# Side-chain replacements in a minibinder against a putative cysteine synthase

The target was a putative cysteine synthase from Sinorhizobium fredii, possibly a single domain of it: MLHTTVTQLIGQTPVMSIDVPGRNATLVLKIEKNNPGGSMKDRMARSMVIAALQDGRLPPGGTIVESSSGNTGTGLALAALEFGLRFIAVVDHHAAPDKIRMMRALGAEIRYVEGDFREDEVAVVERQRLAAQLGAQLPGALFMNQSDNPANPEGYTGLVDELVAQLPDGIDAFVGCVGTGGSMTGISQRLKRNNPAVRTIAVEPAGSIVFGKPGHPYYQSGTGTPAGDEVGKVLDYGCIDEGVQVTDTQAFETARYIARRKGLLVGGSTGGAIYKALEFIGAGKLTGTVVTTVADGGEKYLGTIFDEEWMAKRRLLDPAIAAQLDGWLFGKARAA

The starting minibinder had 116 residues: SPEELFRQAYKYFLMGRFEEALKRLEEVVKENPDHPRALYNIALVHFWQGNTEKSIETFERAIEVDPSNVLYWAWLAFLLYRTGRPEEARKVLEEGLQRFPESERLKELLERLKKE

Computed backbone of the complex, before any changes:
């Protein structure tokens, strides 16, 4: 297909399988890092903008506003370019300079919140407050509000339709990360409409509060709900069969393992989802076709997850994780 | 029903399946050729597919059917400006502001044109 715009390249992402024959399972990775903005957030960003344009909340040549210095910001920058809009990204002092430069290269306007913030609970609230304020005060502006926008989860229905077409023998389980809840909700609801028996497992960082555990700091980005923040209103707990936590060490060592053993550079949250999927497979809790997403690429984490010194300083290295993964993937696979 | 067809088109829009969305909207127009909401959304799909001239024509038709919706005027002016027709965009904005003198959106677009 010859496409004429960048957002037409969103979706139709490939799948890759990892057989686990000793466990009667196949782990299928939906390669969402192949979206033009580098993450699955491209789907929800396009969805939110289209919805607002269709229903008239957002006029032609208008301004979209969002609190994001990460994958959502990149996705919204791309959508703004295609649909002739301005984009204001509201960020704080914790924003990585390279992520700011990427958004500026895509035409985003950057707005910083004022003040010094140590733990980002206060910064998150202030960023969202400023984004809402700008959406209300600037003529022709609209705060996208991804955590409370039904077009967020709705943006992932196409991902499921692709999976169903790519995996005609069926899908037995989905293991996904939960941040705002948009992808987890959108994917799980759609999968369960196709097959109510499908198992849906949500993965959050240890220290995230999505499933009621005590909050503490964690290094995984783009996932979880930190202490002091509110769980996204778009999250539908009713479509999730189980919520589980993954440590930073488990997530990051798994991302490093997959890079070395499969040549696939995945982000930290993907490492966490793969770890939990393989743990469940290894324990016999999941069999058949188990799907997870490669939500973003490891190229964004070369200075952190894939930097030995960065990992060592934070005591995140644990060679036992690789041995554990070997046991689940290759352990006595000759018998199966 | 037109509401069912709009709901189907909305789902296809969110997936970026604009051809399928267009088919549903064209079914609405087949039953009611002067349906302003269907014309509006057809024009949006044409714009998003890069069929800018067809989008302009469809917005012109939407204004003929329902001149009371300021959004159609704003879109038409915006598209005329983006295709190098600023005098026509200005005329559309000035006519729109006669009908909607309090429209901040039309005023903003006219000011952007003057800065050209």
């Amino acid at each position: 297909m010859l496409h004429t715009t960048v957002t037409q390249l969103i979706g139709q992402t490939p799948v890759m399988s990892i057989d686990v024959p000793g466990r009667n399972a196949t782990l299928v990775l939906k390669i969402e890092k192949n979206n033009p903005g580098g993450s699955m957030k491209d789907r929800m960003a396009r969805s939110m903008v289209i919805a607002a344009l269709q229903d008239g909340r957002l006029p032609p040549g208008g301004t979209i506003v969002e609190s994001s210095s990460g994958n959502t910001g990149t996705g919204l920058a791309l959508a703004a370019l295609e649909f002739g809009l301005r984009f204001i990204a509201v960020v704080d002092h914790h924003a990585a300079p390279d992520k700011i430069r990427m958004m500026r290269a895509l035409g985003a306007e950057i707005r910083y919140v004022e003040g010094d913030f140590r733990e980002d609970e206060v910064a998150v609230v202030e960023r969202q407050r400023l984004a809402a304020q700008l959406g209300a005060q600037l003529p022709g502006a609209l705060f996208m509000n991804q955590s409370d926008n039904p077009a967020n989860p709705e943006g992932y229905t196409g991902l499921v339709d692709e999976l169903v077409a790519q995996l005609p023998d069926g899908i037995d389980a989905f293991v996904g990360c939960v941040g705002t809840g948009g992808s987890m909700t959108g994917i799980s609801q759609r999968l369960k409409r196709n097959n109510p028996a499908v198992r849906t497992i949500a993965v959050e960082p240890a220290g995230s509060i999505v499933f009621g555990k005590p909050g503490h700091p964690y290094y995984q980005s783009g996932t979880g709900t930190p202490a002091g923040d509110e769980v996204g209103k778009v999250l539908d707990y009713g479509c999730i069969d189980e919520g589980v936590q993954v440590t930073d060490t488990q997530a990051f060592e798994t991302a490093r393992y997959i890079a070395r053993r499969k040549g696939l550079l995945v982000g930290g949250s993907t490492g966490g989802a793969i770890y939990k999927a393989l743990e469940f497979i290894g324990a016999g809790k999941l069999t058949g076709t188990v799907v997870t997403t490669v939500a973003d690429g490891g190229e964004k984490y070369l200075g952190t997850i894939f930097d030995e010194e960065w990992m060592a300083k934070r005591r995140l290295l644990d060679p036992a994780i690789a041995a554990q993964l070997d046991g689940w993937l290759f352990g006595k696979a000759r018998a199966a | 029903s037109p509401e069912e067809l709009f709901r189907q088109a909305y789902k296809y829009f969110l997936m970026g399946r604009f051809e399928e969305a267009l088919k549903r909207l064209e079914e609405v127009v087949k039953e009611n050729p002067d349906h302003p909401r269907a014309l509006y959304n057809i024009a949006l799909v044409h714009f998003w597919q890069g069929n800018t001239e067809k989008s302009i024509e469809t917005f012109e038709r939407a204004i003929e059917v329902d001149p009371s919706n300021v959004l159609y005027w704003a879109w038409l002016a915006f598209l005329l400006y983006r295709t190098g027709r600023p005098e026509e965009a200005r005329k559309v904005l000035e006519e729109g502001l006669q009908r909607f003198p309090e429209s901040e959106r039309l005023k903003e677009l006219l000011e952007r044109l003057k800065k050209e």

The site centred on a target helix bearing Ile50, Leu53 and Gln54, which was met mainly by binder helices 1 and 3. Binder helix 1 also reached target Glu154 and Gly158, helix 3 touched target Phe83, and helices 5 and 7 covered the target loop from Pro59 to Gly61.

All structures and outcomes here were computed, and none came from an assay. Each candidate was made from and compared with the baseline, the best design up to that point.

## F13L/L44F

The F13L/L44F candidate came out ahead in the prediction and became the baseline. Leu13 in helix 1 only grazed target Ile50 and Gln54, whereas Phe13 had rested against Gln54. In helix 3, Phe44 made fuller contact with target Leu53 and Gln54 than leucine had, and binder Leu14 gained contact with target Ile50. Neither replacement could be credited alone.

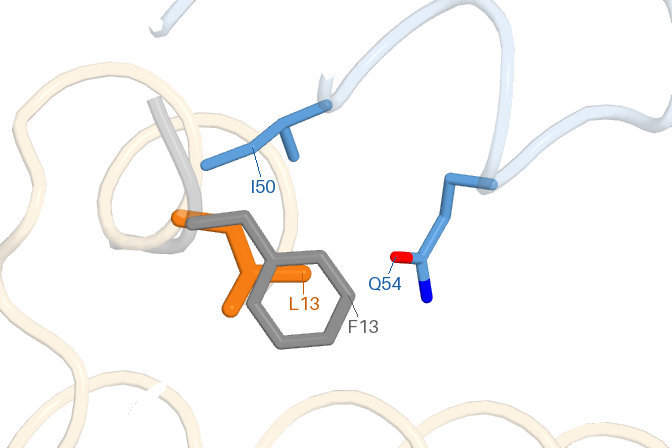
F13L beside target Ile50 and Gln54, with the old side chain gray, the new one orange and target residues blue. Only one of the repeated predictions is pictured each time, with dashes for its possible hydrogen bonds; only those that persist from model to model count as bonds in the text.

## K30Q/F44L

With K30Q/F44L the modelled interaction got stronger, and both replacements were kept. Position 30 in helix 2 had no lasting contact either way, while the restored Leu44 lay against target Gln54 but not Leu53. The aromatic ring at 44 was apparently dispensable, though the contacts did not explain the gain.

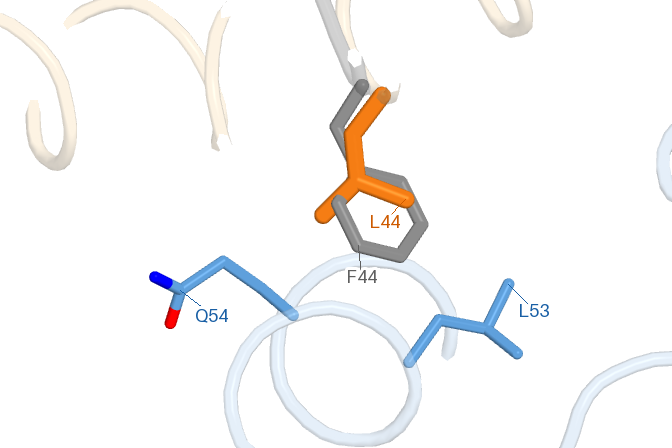
F44L beside target Leu53 and Gln54.

## Q30K/R82Q

Q30K/R82Q fell slightly behind in the prediction and was dropped. Arg82 in helix 5 had hydrogen-bonded to the backbone of target Glu82, which the shorter glutamine did not. Binder Phe47 and Gln49 also lost their respective contacts with target Phe83 and Thr4. These losses plausibly mattered more than position 30, which stayed off the interface.

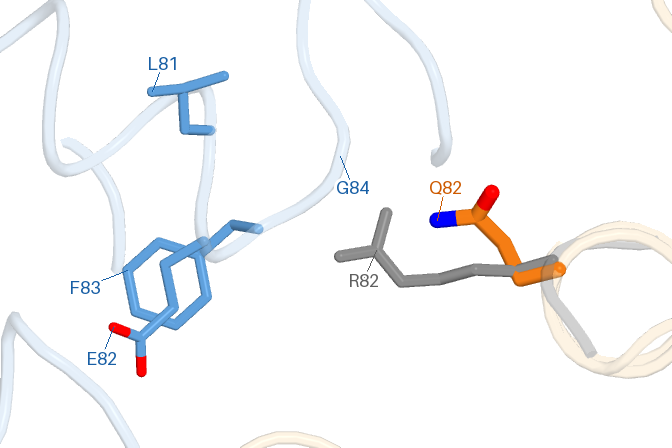
R82Q near target Leu81, Glu82, Phe83 and Gly84.

## F6L/Q30K

F6L/Q30K left predicted affinity about the same, so the baseline stood. Neither position 6 in helix 1 nor position 30 engaged the target. Binder Arg82 lost its bond to target Glu82, suggesting that this bond alone counted for little.

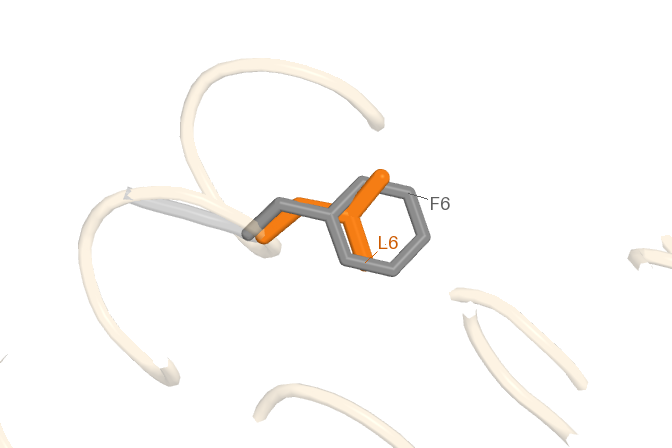
F6L, with no target residue near enough to draw.

## K11A/Q30K

K11A/Q30K was expected to enhance affinity and was carried forward. Neither position had a persistent contact before or after, leaving the gain unexplained. Because Q30K had appeared twice without benefit, the small alanine in helix 1 was the likelier contributor, although it was not tested alone.

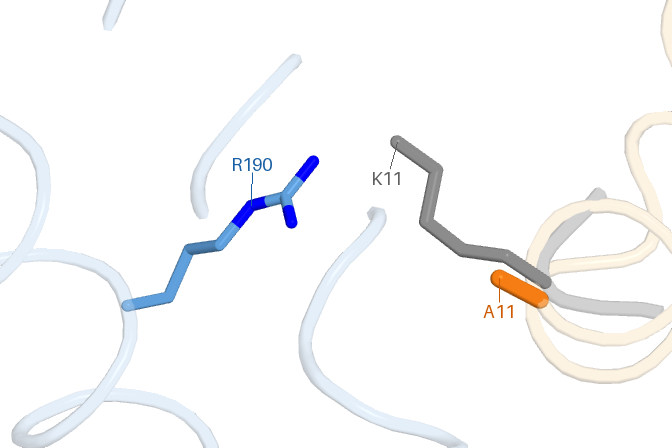
K11A near target Arg190.

## R7Q/A11K

The modelled interaction got weaker with R7Q/A11K, which was discarded. Neither helix 1 position held a stable contact. Elsewhere, binder Leu14 parted from target Ile50, and binder Tyr40 lost its hydrogen bond to the backbone of target Gln54, although Tyr40 and Asn41 settled against that residue. Any effect of the replacements appeared indirect.

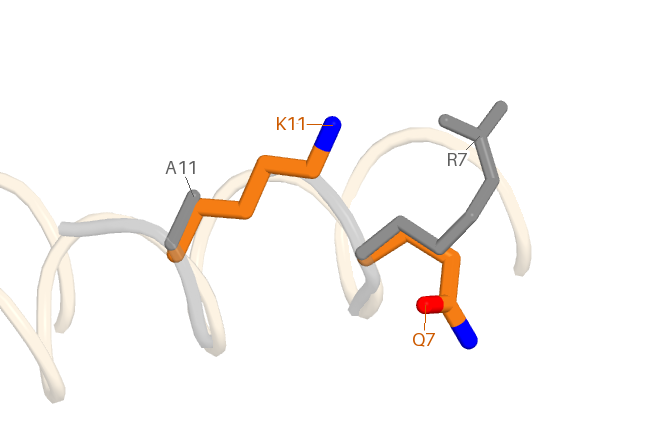
A11K and R7Q, with no target residue near enough to draw.

## A11K/F47M

A11K/F47M came out slightly behind in the prediction and was not kept. Lys11 formed a salt bridge with target Glu154, but Met47 in helix 3 lost the contact that phenylalanine had made with target Phe83. Hydrogen bonds from binder Tyr40 and Asn41 to target Gln54 also disappeared. The new charge pair seemingly did not offset these losses.

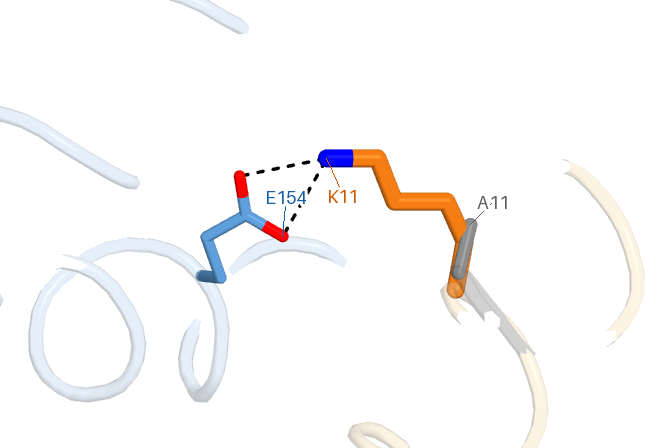
A11K beside target Glu154.

## A11K/R112Y

A11K/R112Y was expected to reduce affinity and was set aside. Arg112 in helix 7 had lain against target Gly61 and donated a hydrogen bond to its backbone, a task suited to a long, flexible side chain. Tyrosine did neither. Lys11 made no lasting contact but may have shared in the cost.

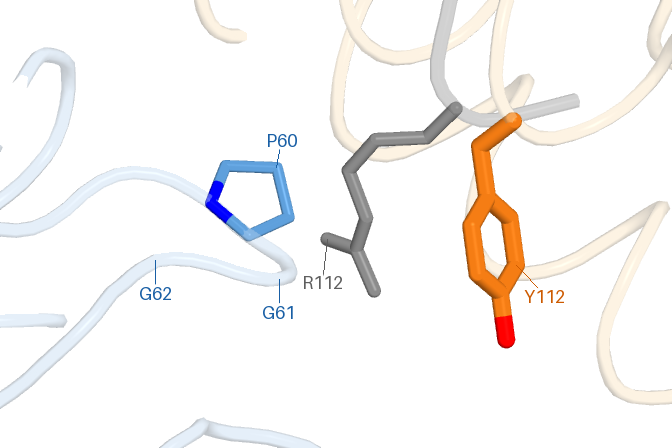
R112Y near target Pro60, Gly61 and Gly62.

## A11K/N41D

The prediction for A11K/N41D was about level with the baseline, which was retained. Asp41 in helix 3 preserved the hydrogen bond to target Gln54, consistent with asparagine and aspartate both being acceptors. Lys11 again lacked a partner, and this time its return brought no evident net penalty.

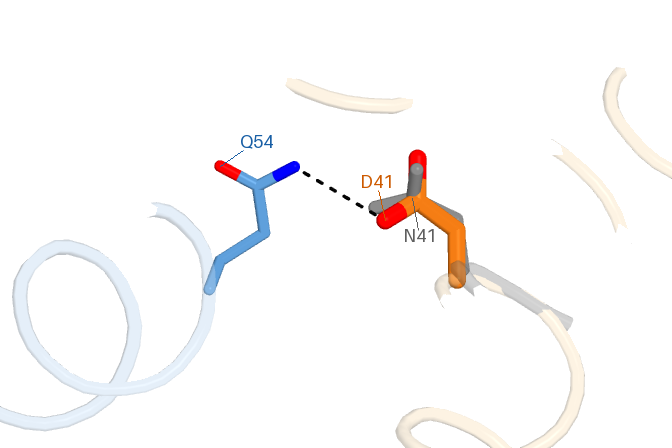
N41D beside target Gln54.

## A11K/F47Y

A11K/F47Y weakened the modelled interaction and was rejected. Tyr47 lost the contact with target Phe83, as methionine had, and binder Leu44 came away from target Gln54. The added hydroxyl may have suited this nonpolar spot poorly, but its effect could not be separated from that of Lys11, which remained unengaged.

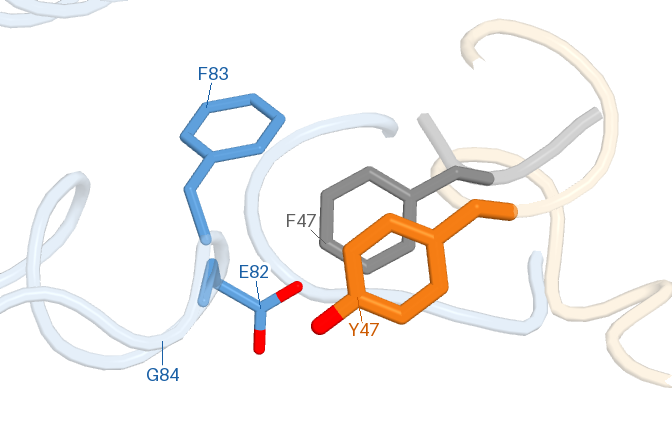
F47Y near target Glu82, Phe83 and Gly84.

## M15R/W48Y

M15R/W48Y came out slightly ahead in the prediction and became the baseline. Arg15 in helix 1 kept methionine's backbone hydrogen bond to target Arg46 and its contact with Gly158. It also reached target Thr157 and formed a salt bridge with Asp161, although the target's nearby Arg190 may have repelled it. In helix 3, Tyr48 held target Ile50 and Phe83 as tryptophan had, and added a hydrogen bond to Gln54. Either replacement could have supplied the gain.

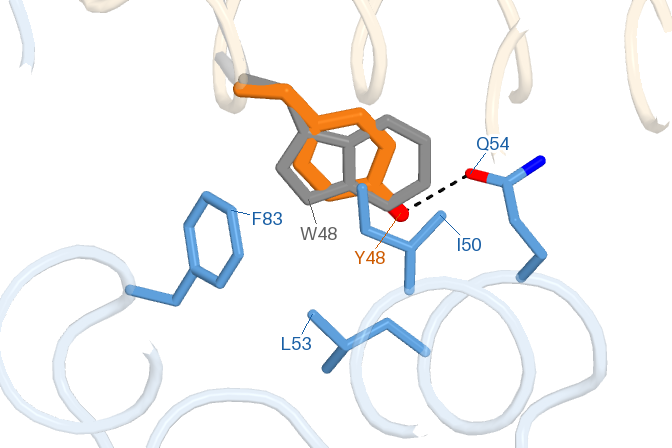
W48Y among target Ile50, Leu53, Gln54 and Phe83.

## A11K/R15L/Y48W

A11K/R15L/Y48W was expected to reduce affinity and was not adopted. Leu15 kept the backbone bond and touched target Gly155 and Gly158, but could not pair with Asp161. Trp48 exchanged target Gln54 for Leu53, while Lys11 bridged to target Glu154. As with A11K/F47M, that bridge did not rescue the candidate.

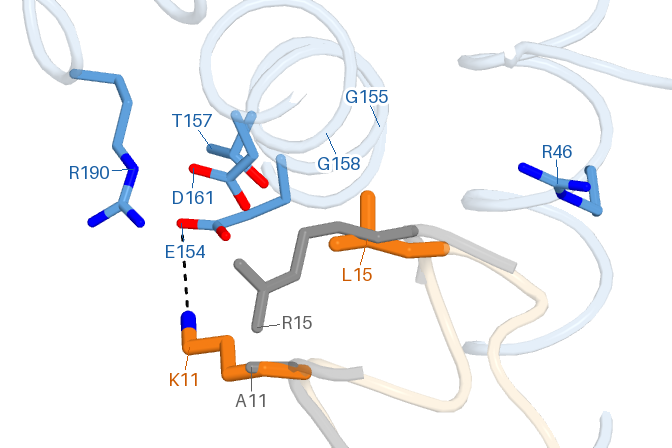
R15L and A11K near target Arg46, Glu154, Gly158, Asp161 and Arg190.

## A11R/Q49E

A11R/Q49E made little difference to predicted affinity, and the baseline stayed. Arg11, like alanine, merely brushed target Glu154. Glu49 in helix 3 retained the hydrogen bond to target Thr4, which used the binder's backbone and so needed no particular side chain.

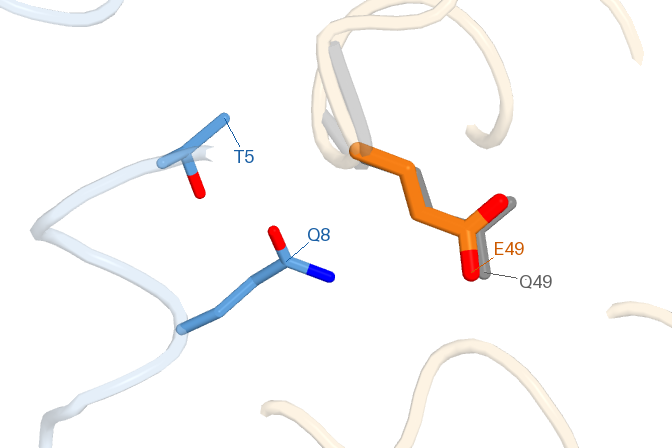
Q49E near target Thr5 and Gln8.

## E108W

The single replacement E108W left the modelled interaction essentially unchanged and was not kept. Glu108 in helix 7 had skimmed target Pro139, whereas tryptophan leaned on target Gly61. Binder Arg112 lost its hydrogen bond to that glycine, so one contact may simply have replaced another.

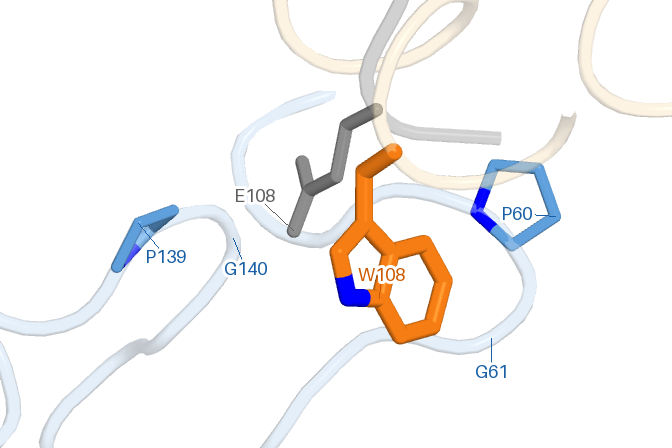
E108W near target Pro60, Gly61, Pro139 and Gly140.

## E19D/F78W/K115E

E19D/F78W/K115E was roughly neutral in the prediction and was passed over. Trp78 in helix 5 covered target Pro60, Gly61 and Gly84 just as phenylalanine had, so the larger ring found no new partner. Binder positions 19 and 115, in helices 2 and 7, remained off the interface.

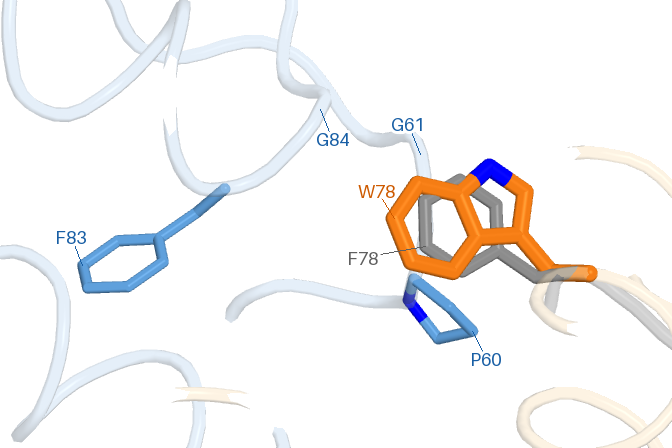
F78W beside target Pro60, Gly61, Phe83 and Gly84.

## R7E/Y48F

With R7E/Y48F the modelled interaction got slightly stronger, and both replacements were carried forward. Phe48 gave up the hydrogen bond to target Gln54 and sat among the target's nonpolar Ile50, Leu53 and Phe83, while binder Tyr40 regained its bond to the Gln54 backbone. A plain ring plausibly suited this patch, but tryptophan had reached the same residues, and Glu7 may have contributed despite lacking a stable contact.

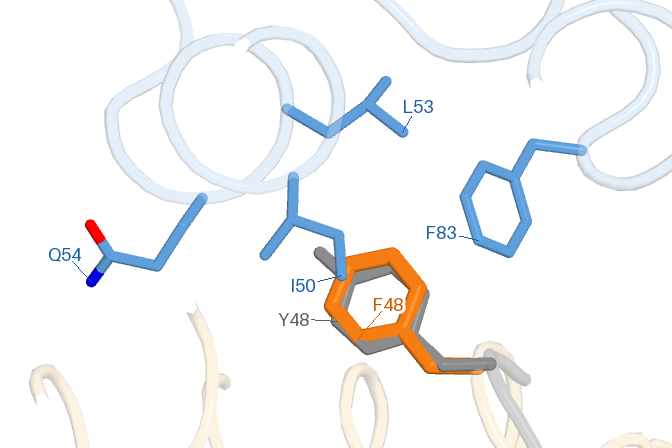
Y48F among target Ile50, Leu53, Gln54 and Phe83.

## H46Y/Q49E/A74L

Predicted affinity hardly moved with H46Y/Q49E/A74L, leaving the baseline in place. Position 46 in helix 3 stayed clear of the target, and Leu74 in helix 5 touched target Pro60 as alanine had. Glu49 lost the backbone bond to target Thr4 and made only glancing contact there.

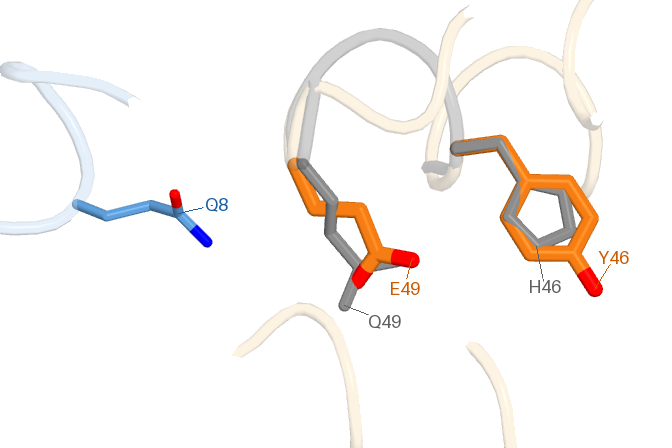
Q49E and H46Y near target Gln8.

## Q49E

Q49E alone also came out about level in the prediction and was not retained. The bond to target Thr4 again gave way to light contact with Thr4, Thr5 and Gln8. Neither that bond nor the added charge seemed decisive.

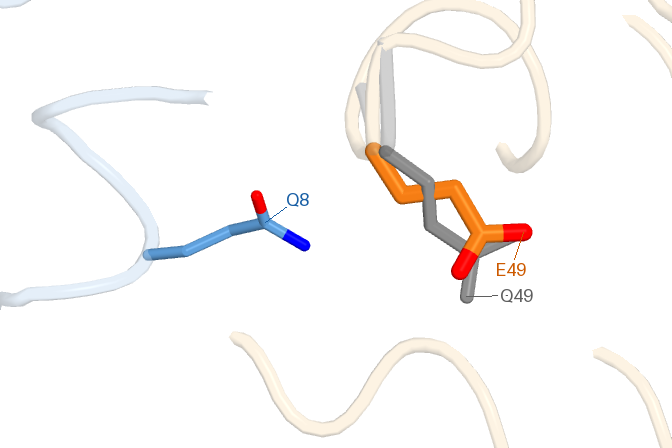
Q49E near target Gln8.

## Q49E/F78W

Q49E/F78W was expected to leave affinity much as it was, and the baseline held. Glu49 kept its backbone bond to target Thr4 this time, and Trp78 again lay over target Pro60, Gly61 and Gly84. A new bond from binder Arg82 to the backbone of target Phe83 brought no evident net benefit.

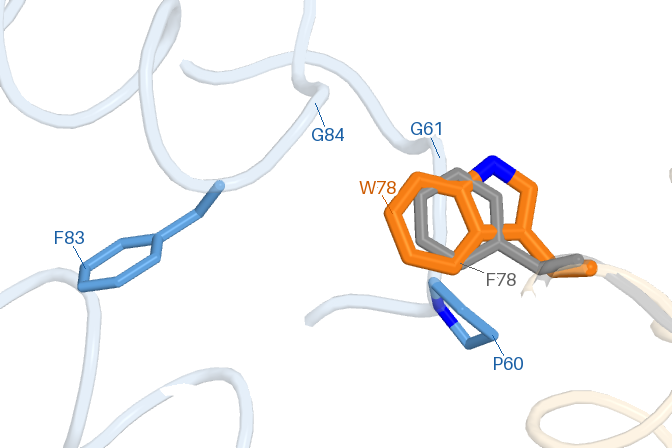
F78W beside target Pro60, Gly61, Phe83 and Gly84.

## The resulting design: R7E/K11A/F13L/M15R/W48F

The best design overall was the R7E/Y48F candidate. It came out far ahead of the starting minibinder in the prediction, and its interface was modelled with confidence.

Its sequence was: SPEELFEQAYAYLLRGRFEEALKRLEEVVKENPDHPRALYNIALVHFFQGNTEKSIETFERAIEVDPSNVLYWAWLAFLLYRTGRPEEARKVLEEGLQRFPESERLKELLERLKKE

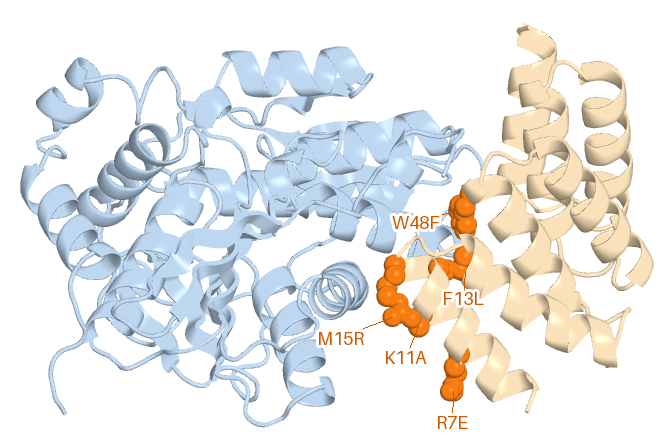
The whole final complex, with the target pale blue, the binder pale orange and side chains that differ from the start as orange spheres.

## What the predictions favored

The predictions favored a binder that covered target Ile50, Leu53 and Phe83 with nonpolar side chains, supplied by binder Leu14, Phe18, Phe47, Phe48 and Trp75. Target Gln54 was flanked by binder Tyr10 and Leu44 and hydrogen-bonded by Tyr40 and Asn41. Leucine sufficed at binder positions 13 and 44, and aspartate was tolerated at 41. The target loop around Pro60 was covered by binder Ala74, Trp75, Phe78 and Arg105, and candidates with extra bulk at 74 or 78 gained nothing.

In binder helix 1, the preferred designs had alanine at 11 and an arginine at 15 able to pair with target Asp161. Candidates that replaced Phe47 with methionine or tyrosine, Arg112 with tyrosine or Arg15 with leucine were disfavored, the methionine one only slightly. All of these also restored Lys11, so the advice to avoid each replacement remains an inference. Lysine at 11 was itself part of no improvement once it had been removed, even when it formed a salt bridge with target Glu154.